# Tuning a minibinder against a Streptomyces DUF4913 protein

The target is a DUF4913 domain-containing protein from Streptomyces.

Target sequence: MADTEATEATEPASTPAAPAGEKKPPPPQRWVWSDMDLDEREARLGEMTLWVDWLIKTYDIRNQVARCWYRHPRIVEHLTALYTGWFRTYAGDPTKLGLRSEAEWIKDLYAFLPRLNSASCQTSHMETPAPTLTADDKAFSEWLDEPPTFFAAERFHPAKAQKLRMAEEAKAAAEVRAARKESEEKKES

Starting binder: QTPEERMEDISANFQTLYHVIKRLKAEGYDLDSSELKRKLYSYIYNHEGVITEEEFTEYIKSLLA

Folding the sequences together gives this model.
């Protein structure tokens, strides 16, 4: 008995065509998941699920992509970067692309592969608690109050770093002079 | 159809679905069923070309009947 596959899929009358003319690639989208409401997030995940399925089949990477990838914000963000980069590379204006754009995208895919899986989810999804920001916010705020490191400034702005070093040395010397003068005044009193 | 042409249509169809879902929820329909969502995903997957708001609305309402 022959398989009953979907026969002639050409039914133009049942699927109104888009207006005749140009199909524009979607504009570059800023896929910031935290800016999406729930309905938009679900639609975007649905869209990515279809692309991820294509990706897995095309590159034969089933075993490198977690089956529950959509439950892992880390994996979702990596796949989002790959998807938007893929769209820009393959659906974007080819006159705006370098000669190596497709190869660079494929290179990025393979660099990302170890990050698209979760060892803890081999048999079923293991829920990852949402991170808290309180401890990191404290450490970051404390770091902001530290004086800038001399090494970091020199690495990016050598001449400016030299000026800063000289100014700090002059300030330290002035403080030593002021402390000595104050000590001498107390002695005389 | 190239993969990028297919993804352009799929992307547009998910944007249309998003708008239809928001409108129907505002009209009071309960659209949170996972079975409904799976069928809508499959509907887009199996469709060639662009799906209009009217087509989505009609399909969703047929699933809720």
């Amino acid at each position: 008995m022959a398989d009953t596959e979907a026969t002639e899929a050409t039914e133009p009358a049942s699927t109104p065509a888009a207006p005749a003319g140009e199909k524009k690639p979607p504009p570059p989208q800023r896929w910031v998941w935290s800016d999406m409401d729930l309905d938009e997030r679900e639609a975007r995940l649905g869209e990515m699920t279809l692309w991820v399925d294509w990706l897995i089949k095309t590159y034969d990477i089933r075993n490198q992509v977690a089956r529950c990838w959509y439950r892992h914000p880390r994996i979702v963000e990596h796949l989002t970067a790959l998807y938007t980069g893929w769209f820009r590379t393959y659906a974007g204006d080819p006159t705006k692309l370098g000669l190596r754009s497709e190869a660079e995208w494929i290179k990025d895919l393979y660099a990302f592969l170890p990050r698209l899986n979760s060892a803890s989810c081999q048999t079923s999804h293991m829920e990852t608690p949402a991170p808290t920001l309180t401890a990191d916010d404290k450490a970051f705020s404390e770091w902001l109050d530290e004086p800038p490191t001399f090494f970091a400034a020199e690495r990016f702005h050598p001449a400016k770093a030299q000026k800063l070093r000289m100014a700090e040395e002059a300030k330290a010397a002035a403080e030593v002079r002021a402390a000595r003068k104050e000590s001498e005044e107390k002695k005389e009193s | 159809q190239t993969p990028e042409e297919r993804m352009e249509d799929i992307s547009a169809n998910f944007q249309t679905l998003y708008h239809v879902i928001k409108r129907l929820k505002a009209e009071g329909y309960d659209l949170d069923s996972s079975e409904l969502k799976r069928k809508l995903y499959s509907y887009i997957y199996n469709h060639e070309g662009v799906i209009t708001e009217e087509e989505f609305t009609e399909y969703i309402k047929s699933l809720l009947a």

Nothing here has been measured: every structure and every effect on binding comes from a computational prediction.

## Step 1: E4V

What happens when E4V puts valine in place of a glutamate early in the binder's first helix?

Prediction: Predicted affinity increases greatly, and this variant becomes the current lead. Glu4 lies against the target's Trp86, Tyr90 and Ala91. Val4 keeps all three and adds Phe87 as the binder shifts. A branched hydrocarbon probably suits this aromatic patch better than a charged carboxylate.

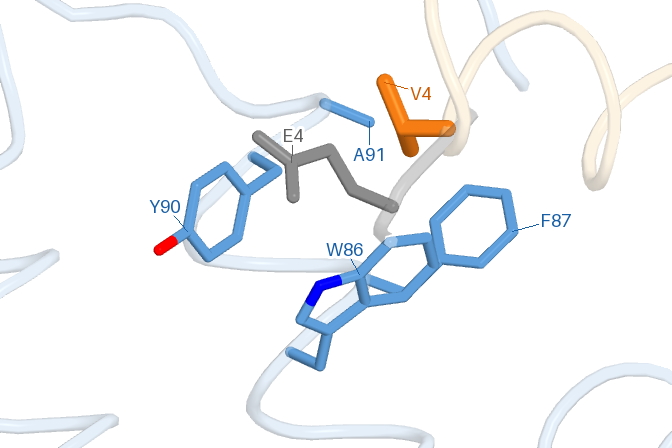
E4V beside the target's Trp86, Phe87, Tyr90 and Ala91, with the old side chain gray, the new one orange and target residues blue. Here and below, any dashes link polar atoms that lie close in one sampled model; a bond that most other predictions lack is treated as absent in the text.

## Step 2: Y18N

Can a small amide stand in for a tyrosine farther along that helix, as in Y18N?

Prediction: Predicted binding is reduced, so Tyr18 stays. It hydrogen-bonds to the target's Asp37 and rests against Asp37, Asp39 and Glu40, whereas Asn18 reaches only Glu40. Asparagine seems to cover too little of this acidic stretch.

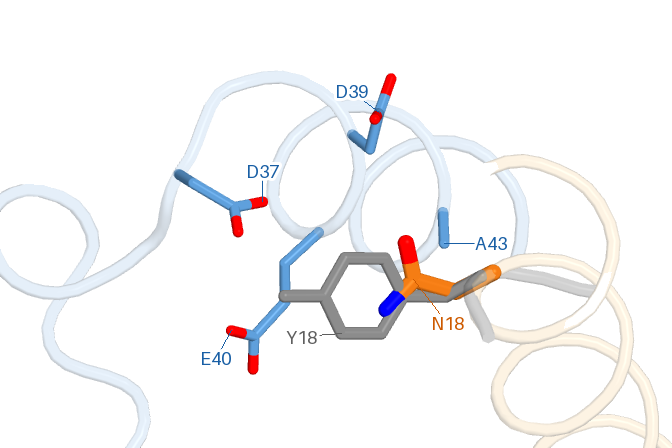
Y18N near the target's Asp37, Asp39 and Glu40.

## Step 3: M7R

How does the first helix fare with a positive charge from M7R?

Prediction: The variant is predicted to bind far worse and is dropped. The binder's Met7 nestles among the target's Trp51, Tyr83 and Trp86. With arginine, no reliable placement of the binder emerges, so there are no new contacts to read. The cost of burying a charge among aromatic rings is a plausible cause.

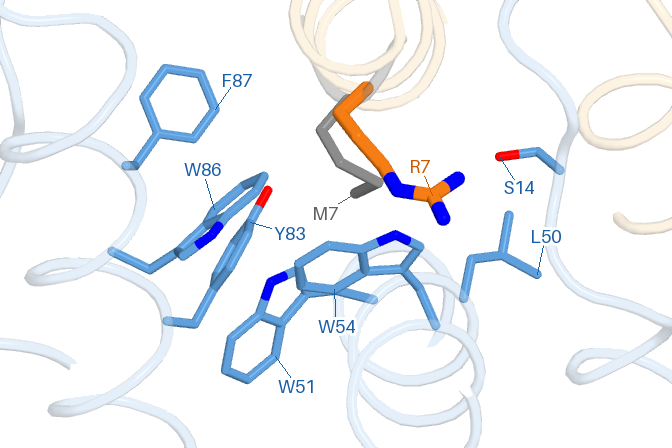
M7R, overlaid on the earlier design's pose, with the target's Trp51, Tyr83 and Trp86.

## Step 4: R6S

And what does R6S, shortening the arginine next door to serine, do?

Prediction: Predicted affinity is lower, and Arg6 is retained. Neither side chain holds a lasting contact with the target. The binder moves, with its Ile21 meeting the target's Asp39 while its Lys22 stops resting there, but these contacts do not explain the decline.

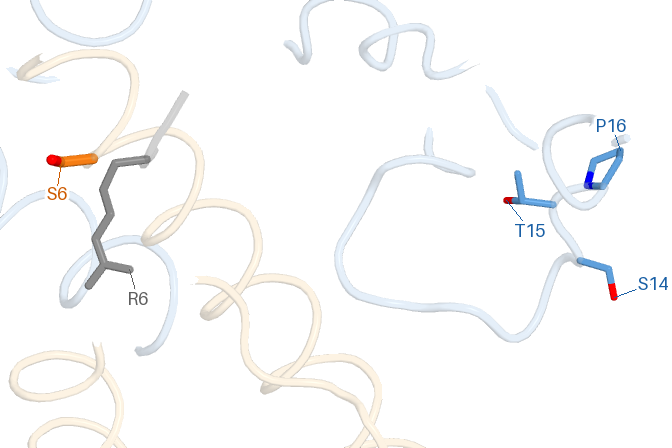
R6S with the target's Ser14, Thr15 and Pro16.

## Step 5: F14R

What follows when F14R trades a ring for a charge midway along the first helix?

Prediction: Predicted binding is about unchanged, and the current lead stands. The binder's Phe14 covers the target's Ala43, Gly46, Glu47 and Leu50. In a shifted pose, Arg14 touches Ala43, hydrogen-bonds to Gln29 and forms a salt bridge with Glu47. These gains may offset lost packing and its contact with the target's like-charged Arg44.

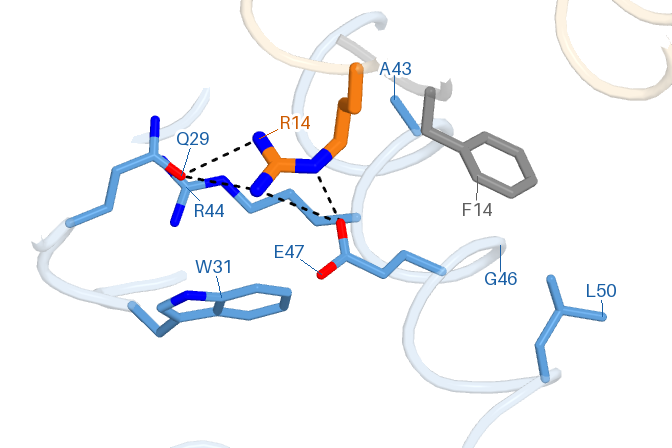
F14R among the target's Gln29, Ala43, Arg44 and Glu47.

## Step 6: F14L

How does F14L, which keeps the same position hydrophobic, compare?

Prediction: It underperforms by a wide margin in silico and is set aside. Leu14 retains the target's Ala43 and Glu47 but misses Gly46 and Leu50, and the binder's Tyr41 also leaves Gly46. Unlike arginine, leucine offers no polar bonds in return, which may explain the difference.

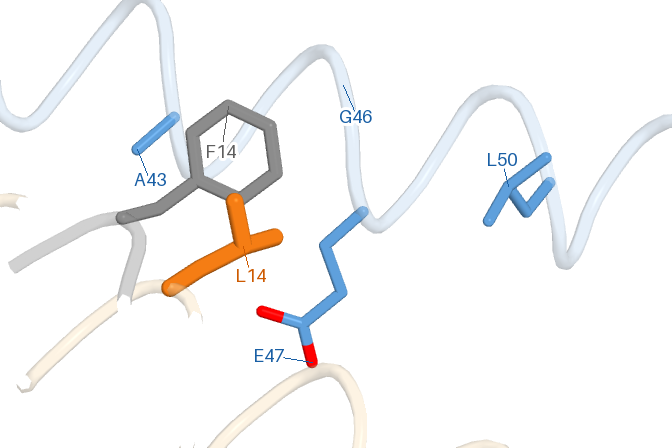
F14L with the target's Ala43, Gly46, Glu47 and Leu50.

## Step 7: Y41F

Does it matter when Y41F removes a hydroxyl from the binder's second helix?

Prediction: Predicted binding is improved, and Y41F joins E4V in the current lead. Both rings lie on the target's Gly46, but tyrosine's hydrogen bond to the backbone of Glu42 is gone. The binder resettles, and its Lys37 now presses against Glu42. The hydroxyl may hold the helix in a less favorable position.

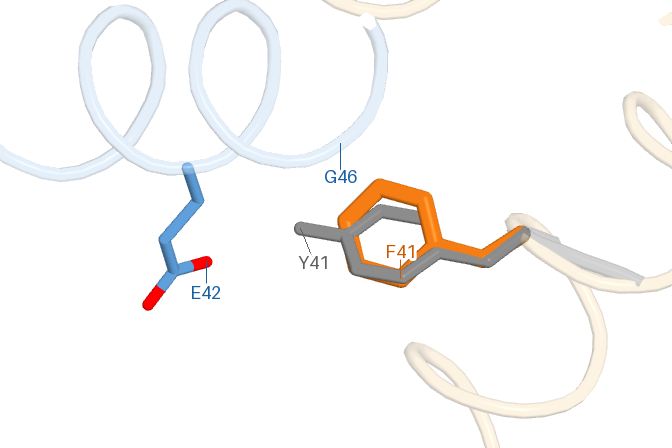
Y41F by the target's Glu42 and Gly46, with the old binder overlaid on the new pose.

## Step 8: V4A

What does trimming binder position 4 to a methyl group with V4A bring?

Prediction: Predicted affinity decreases sharply, so Val4 remains. Ala4 still meets the target's Trp86, Tyr90 and Ala91 but, like glutamate, misses Phe87. Removing the charge thus seems insufficient: the patch apparently needs nonpolar bulk too.

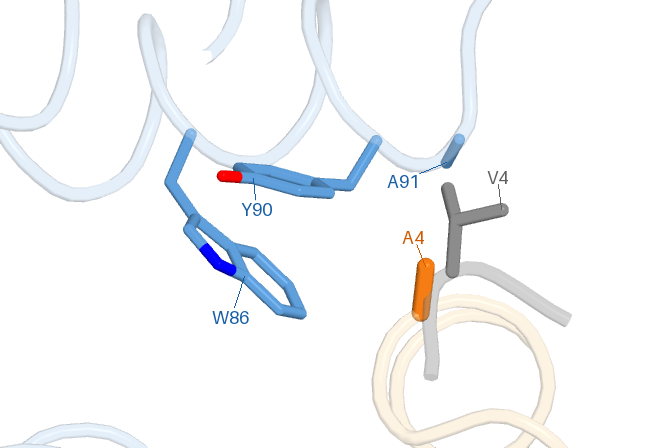
V4A by the target's Trp86, Tyr90 and Ala91, with the old binder overlaid on the new pose.

## Step 9: I21K

How does I21K, a lysine late in the first helix, affect the design?

Prediction: Predicted affinity stays about level, and the change is not kept. The binder's Ile21 leans on the target's Asp39, while Lys21 forms salt bridges with Asp39 and Glu42. Such pairs may gain little because their charges are already well solvated by water.

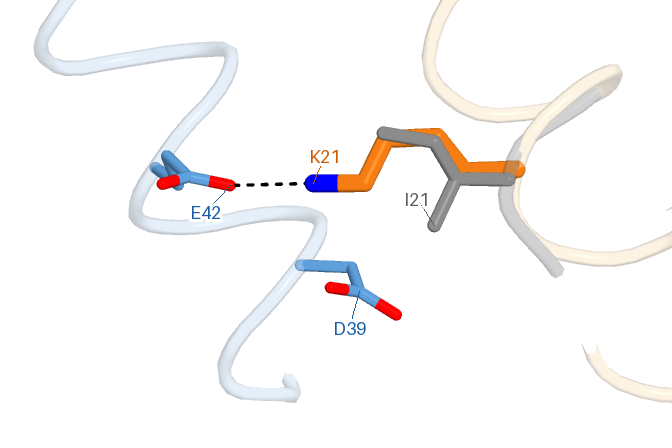
I21K with the target's Asp39 and Glu42.

## Step 10: M7Y

What if M7Y sets an aromatic ring at binder position 7?

Prediction: Predicted binding is greatly reduced, and Met7 stays. Tyr7 keeps the target's Trp51 and Trp86, adds Leu50, Trp54 and Phe87, and hydrogen-bonds to the Leu50 backbone. Yet it loses Tyr83, and the binder is displaced. Flexible methionine probably fits where a rigid ring cannot, however many neighbors that ring touches.

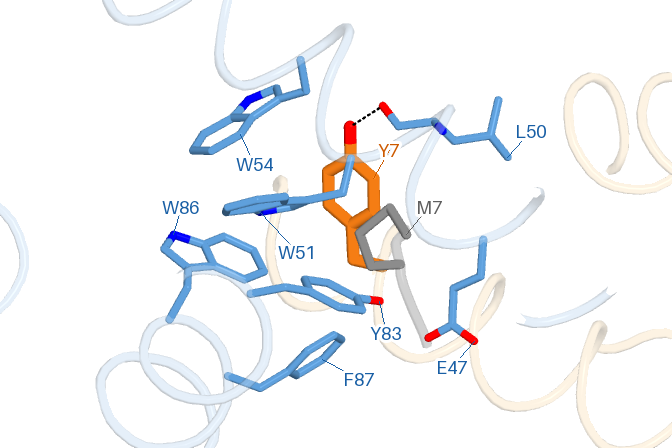
M7Y among the target's Leu50, Trp51, Trp54, Tyr83, Trp86 and Phe87.

## Step 11: Y45A

What comes of Y45A, which strips a whole ring from the second helix?

Prediction: The variant outperforms the current lead in silico and takes its place. Ala45 touches the target's Leu50, as Tyr45 does, while a shift brings the binder's Met7 against the target's Glu47. The smaller residue may let the binder seat more comfortably.

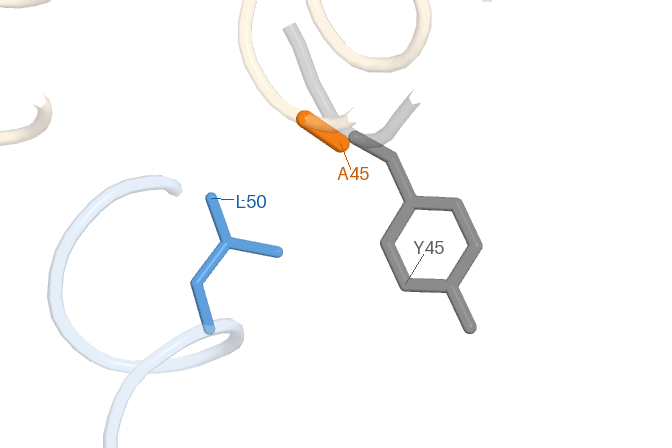
Y45A next to the target's Leu50.

## Step 12: F14N

How does binder position 14 respond to a short polar side chain, F14N?

Prediction: Predicted affinity is much lower, so Phe14 is kept. In the current lead its ring spans the target's Ala43, Gly46 and Glu47. Asn14 contacts only Ala43, hydrogen-bonding to its backbone, and the binder's Ser11 no longer sits against Glu47. The new bond seems poor compensation for the lost surface.

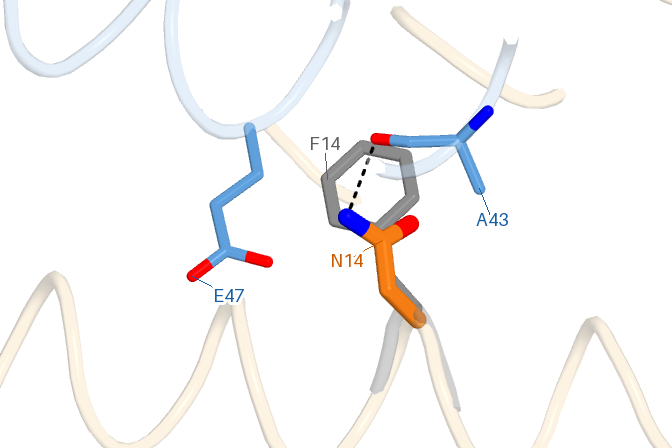
F14N by the target's Ala43 and Glu47, with the old binder overlaid on the new pose.

## Step 13: H19Q

What is the effect of H19Q, glutamine for histidine in the first helix?

Prediction: The variant is predicted to bind about as well and is not carried forward. Neither residue consistently engages the target, which fits that result. Elsewhere, the binder's Asp9 gains a salt bridge to the target's Lys23, with no evident net benefit.

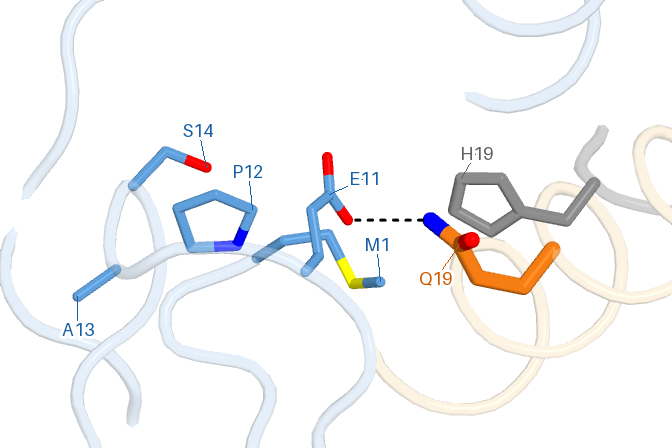
H19Q with the target's Met1, Glu11, Pro12, Ala13 and Ser14.

## Step 14: Y18L

Can leucine serve at binder position 18, as in Y18L?

Prediction: Predicted binding is essentially unchanged, and the current lead keeps Tyr18. Leu18 gives up the target's Asp37, hydrogen bond included, but still lies against Asp39 and Glu40. Since asparagine also loses Asp39 and fares worse, packing here appears to matter more than the hydrogen bond.

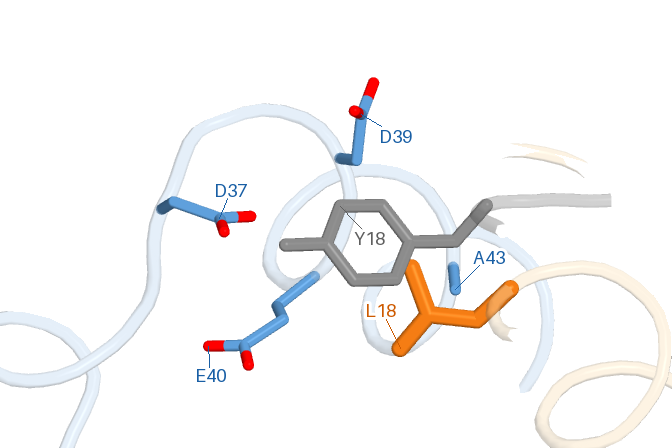
Y18L near the target's Asp37, Asp39 and Glu40.

## Step 15: F14Y

What happens when F14Y adds a hydroxyl to the binder's Phe14?

Prediction: Predicted affinity is much the same, and the change is left out. Tyr14 covers the target's Ala43, Gly46 and Glu47 just as phenylalanine does. The ring presumably does the work, with the hydroxyl finding no partner on the target.

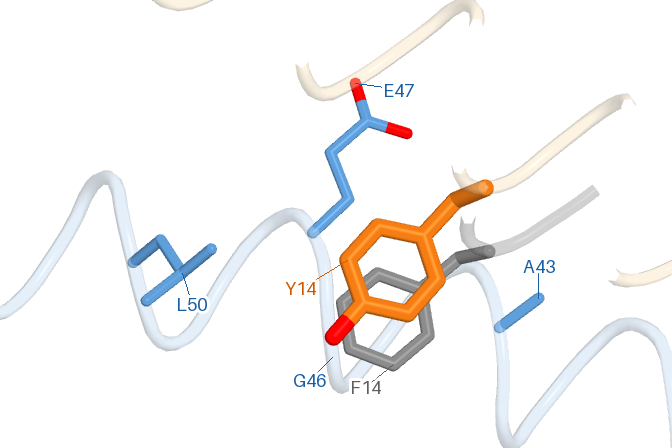
F14Y with the target's Ala43, Gly46 and Glu47.

## Step 16: F41Q

How does the second helix take F41Q, an amide in place of a ring?

Prediction: It roughly matches the current lead in silico, so Phe41 stays. That ring now contacts the target's Gly46, Thr49 and Leu50. Gln41 keeps only Gly46 but hydrogen-bonds to its backbone, perhaps an even trade. Hydrophobicity alone is therefore unlikely to explain the gain from Y41F.

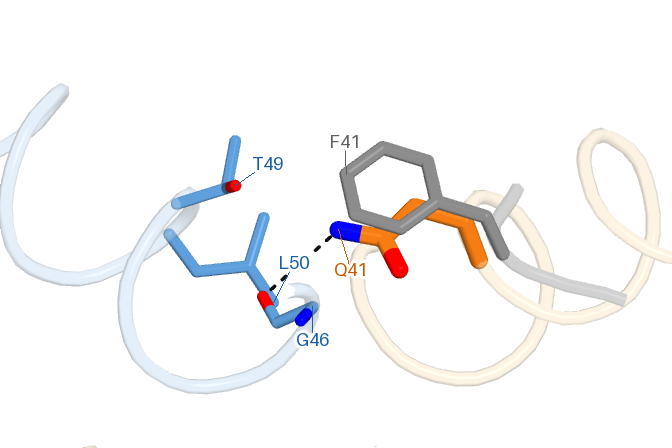
F41Q beside the target's Gly46, Thr49 and Leu50.

## Step 17: S11R

What does S11R, a long cation for a small serine in the first helix, do?

Prediction: Predicted binding is about unchanged, and Ser11 remains. Its hydrogen bond to the target's Glu47 becomes a salt bridge, and Arg11 also reaches Phe87. The cost of ordering and desolvating arginine may cancel those gains.

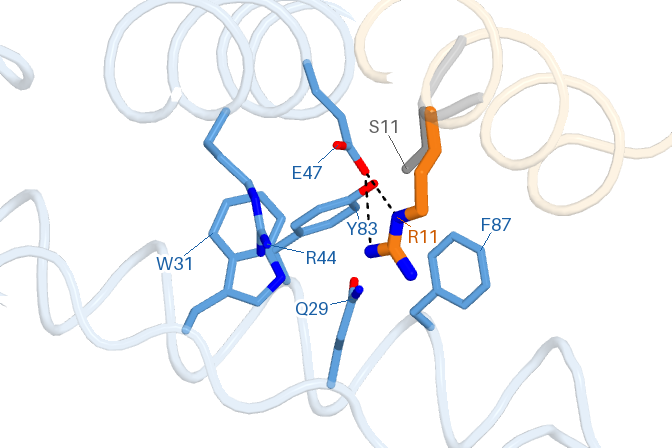
S11R with the target's Arg44, Glu47 and Phe87.

## The resulting design and what the target wants

The best design of the series carries E4V+Y41F+Y45A and is predicted to bind far better than the start, with a confidently modelled interface.

Final binder: QTPVERMEDISANFQTLYHVIKRLKAEGYDLDSSELKRKLFSYIANHEGVITEEEFTEYIKSLLA

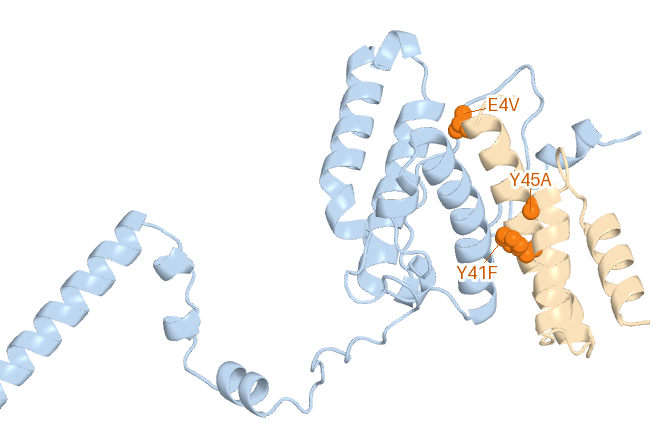
The whole final complex, with the target pale blue, the binder pale orange and side chains that differ from the start as orange spheres.

The predictions favor an interface carried by binder positions 4, 7 and 14. Against the target's aromatic patch, around Trp51, Tyr83, Trp86 and Phe87, they prefer a branched nonpolar valine at 4 and a flexible methionine at 7. Over the target's Ala43 and Glu47, position 14 does best with a large side chain ending in a flat group: phenylalanine, tyrosine or arginine.

At binder position 18, tyrosine or leucine supplies the favored packing against the target's Asp39 and Glu40. On the second helix, the predictions favor phenylalanine or glutamine at 41, over the target's Gly46, and a small alanine at 45, beside Leu50. The binder's Lys22, Lys25 and Lys37 pair with the target's Asp37, Asp39 and Glu42, but further salt bridges from positions 11 or 21 bring no predicted gain.

The predictions argue against glutamate or alanine at 4, arginine or tyrosine at 7, shorter side chains at 14, asparagine at 18, and tyrosine at 41 or 45. They also favor arginine over serine at 6, for reasons the contacts leave open.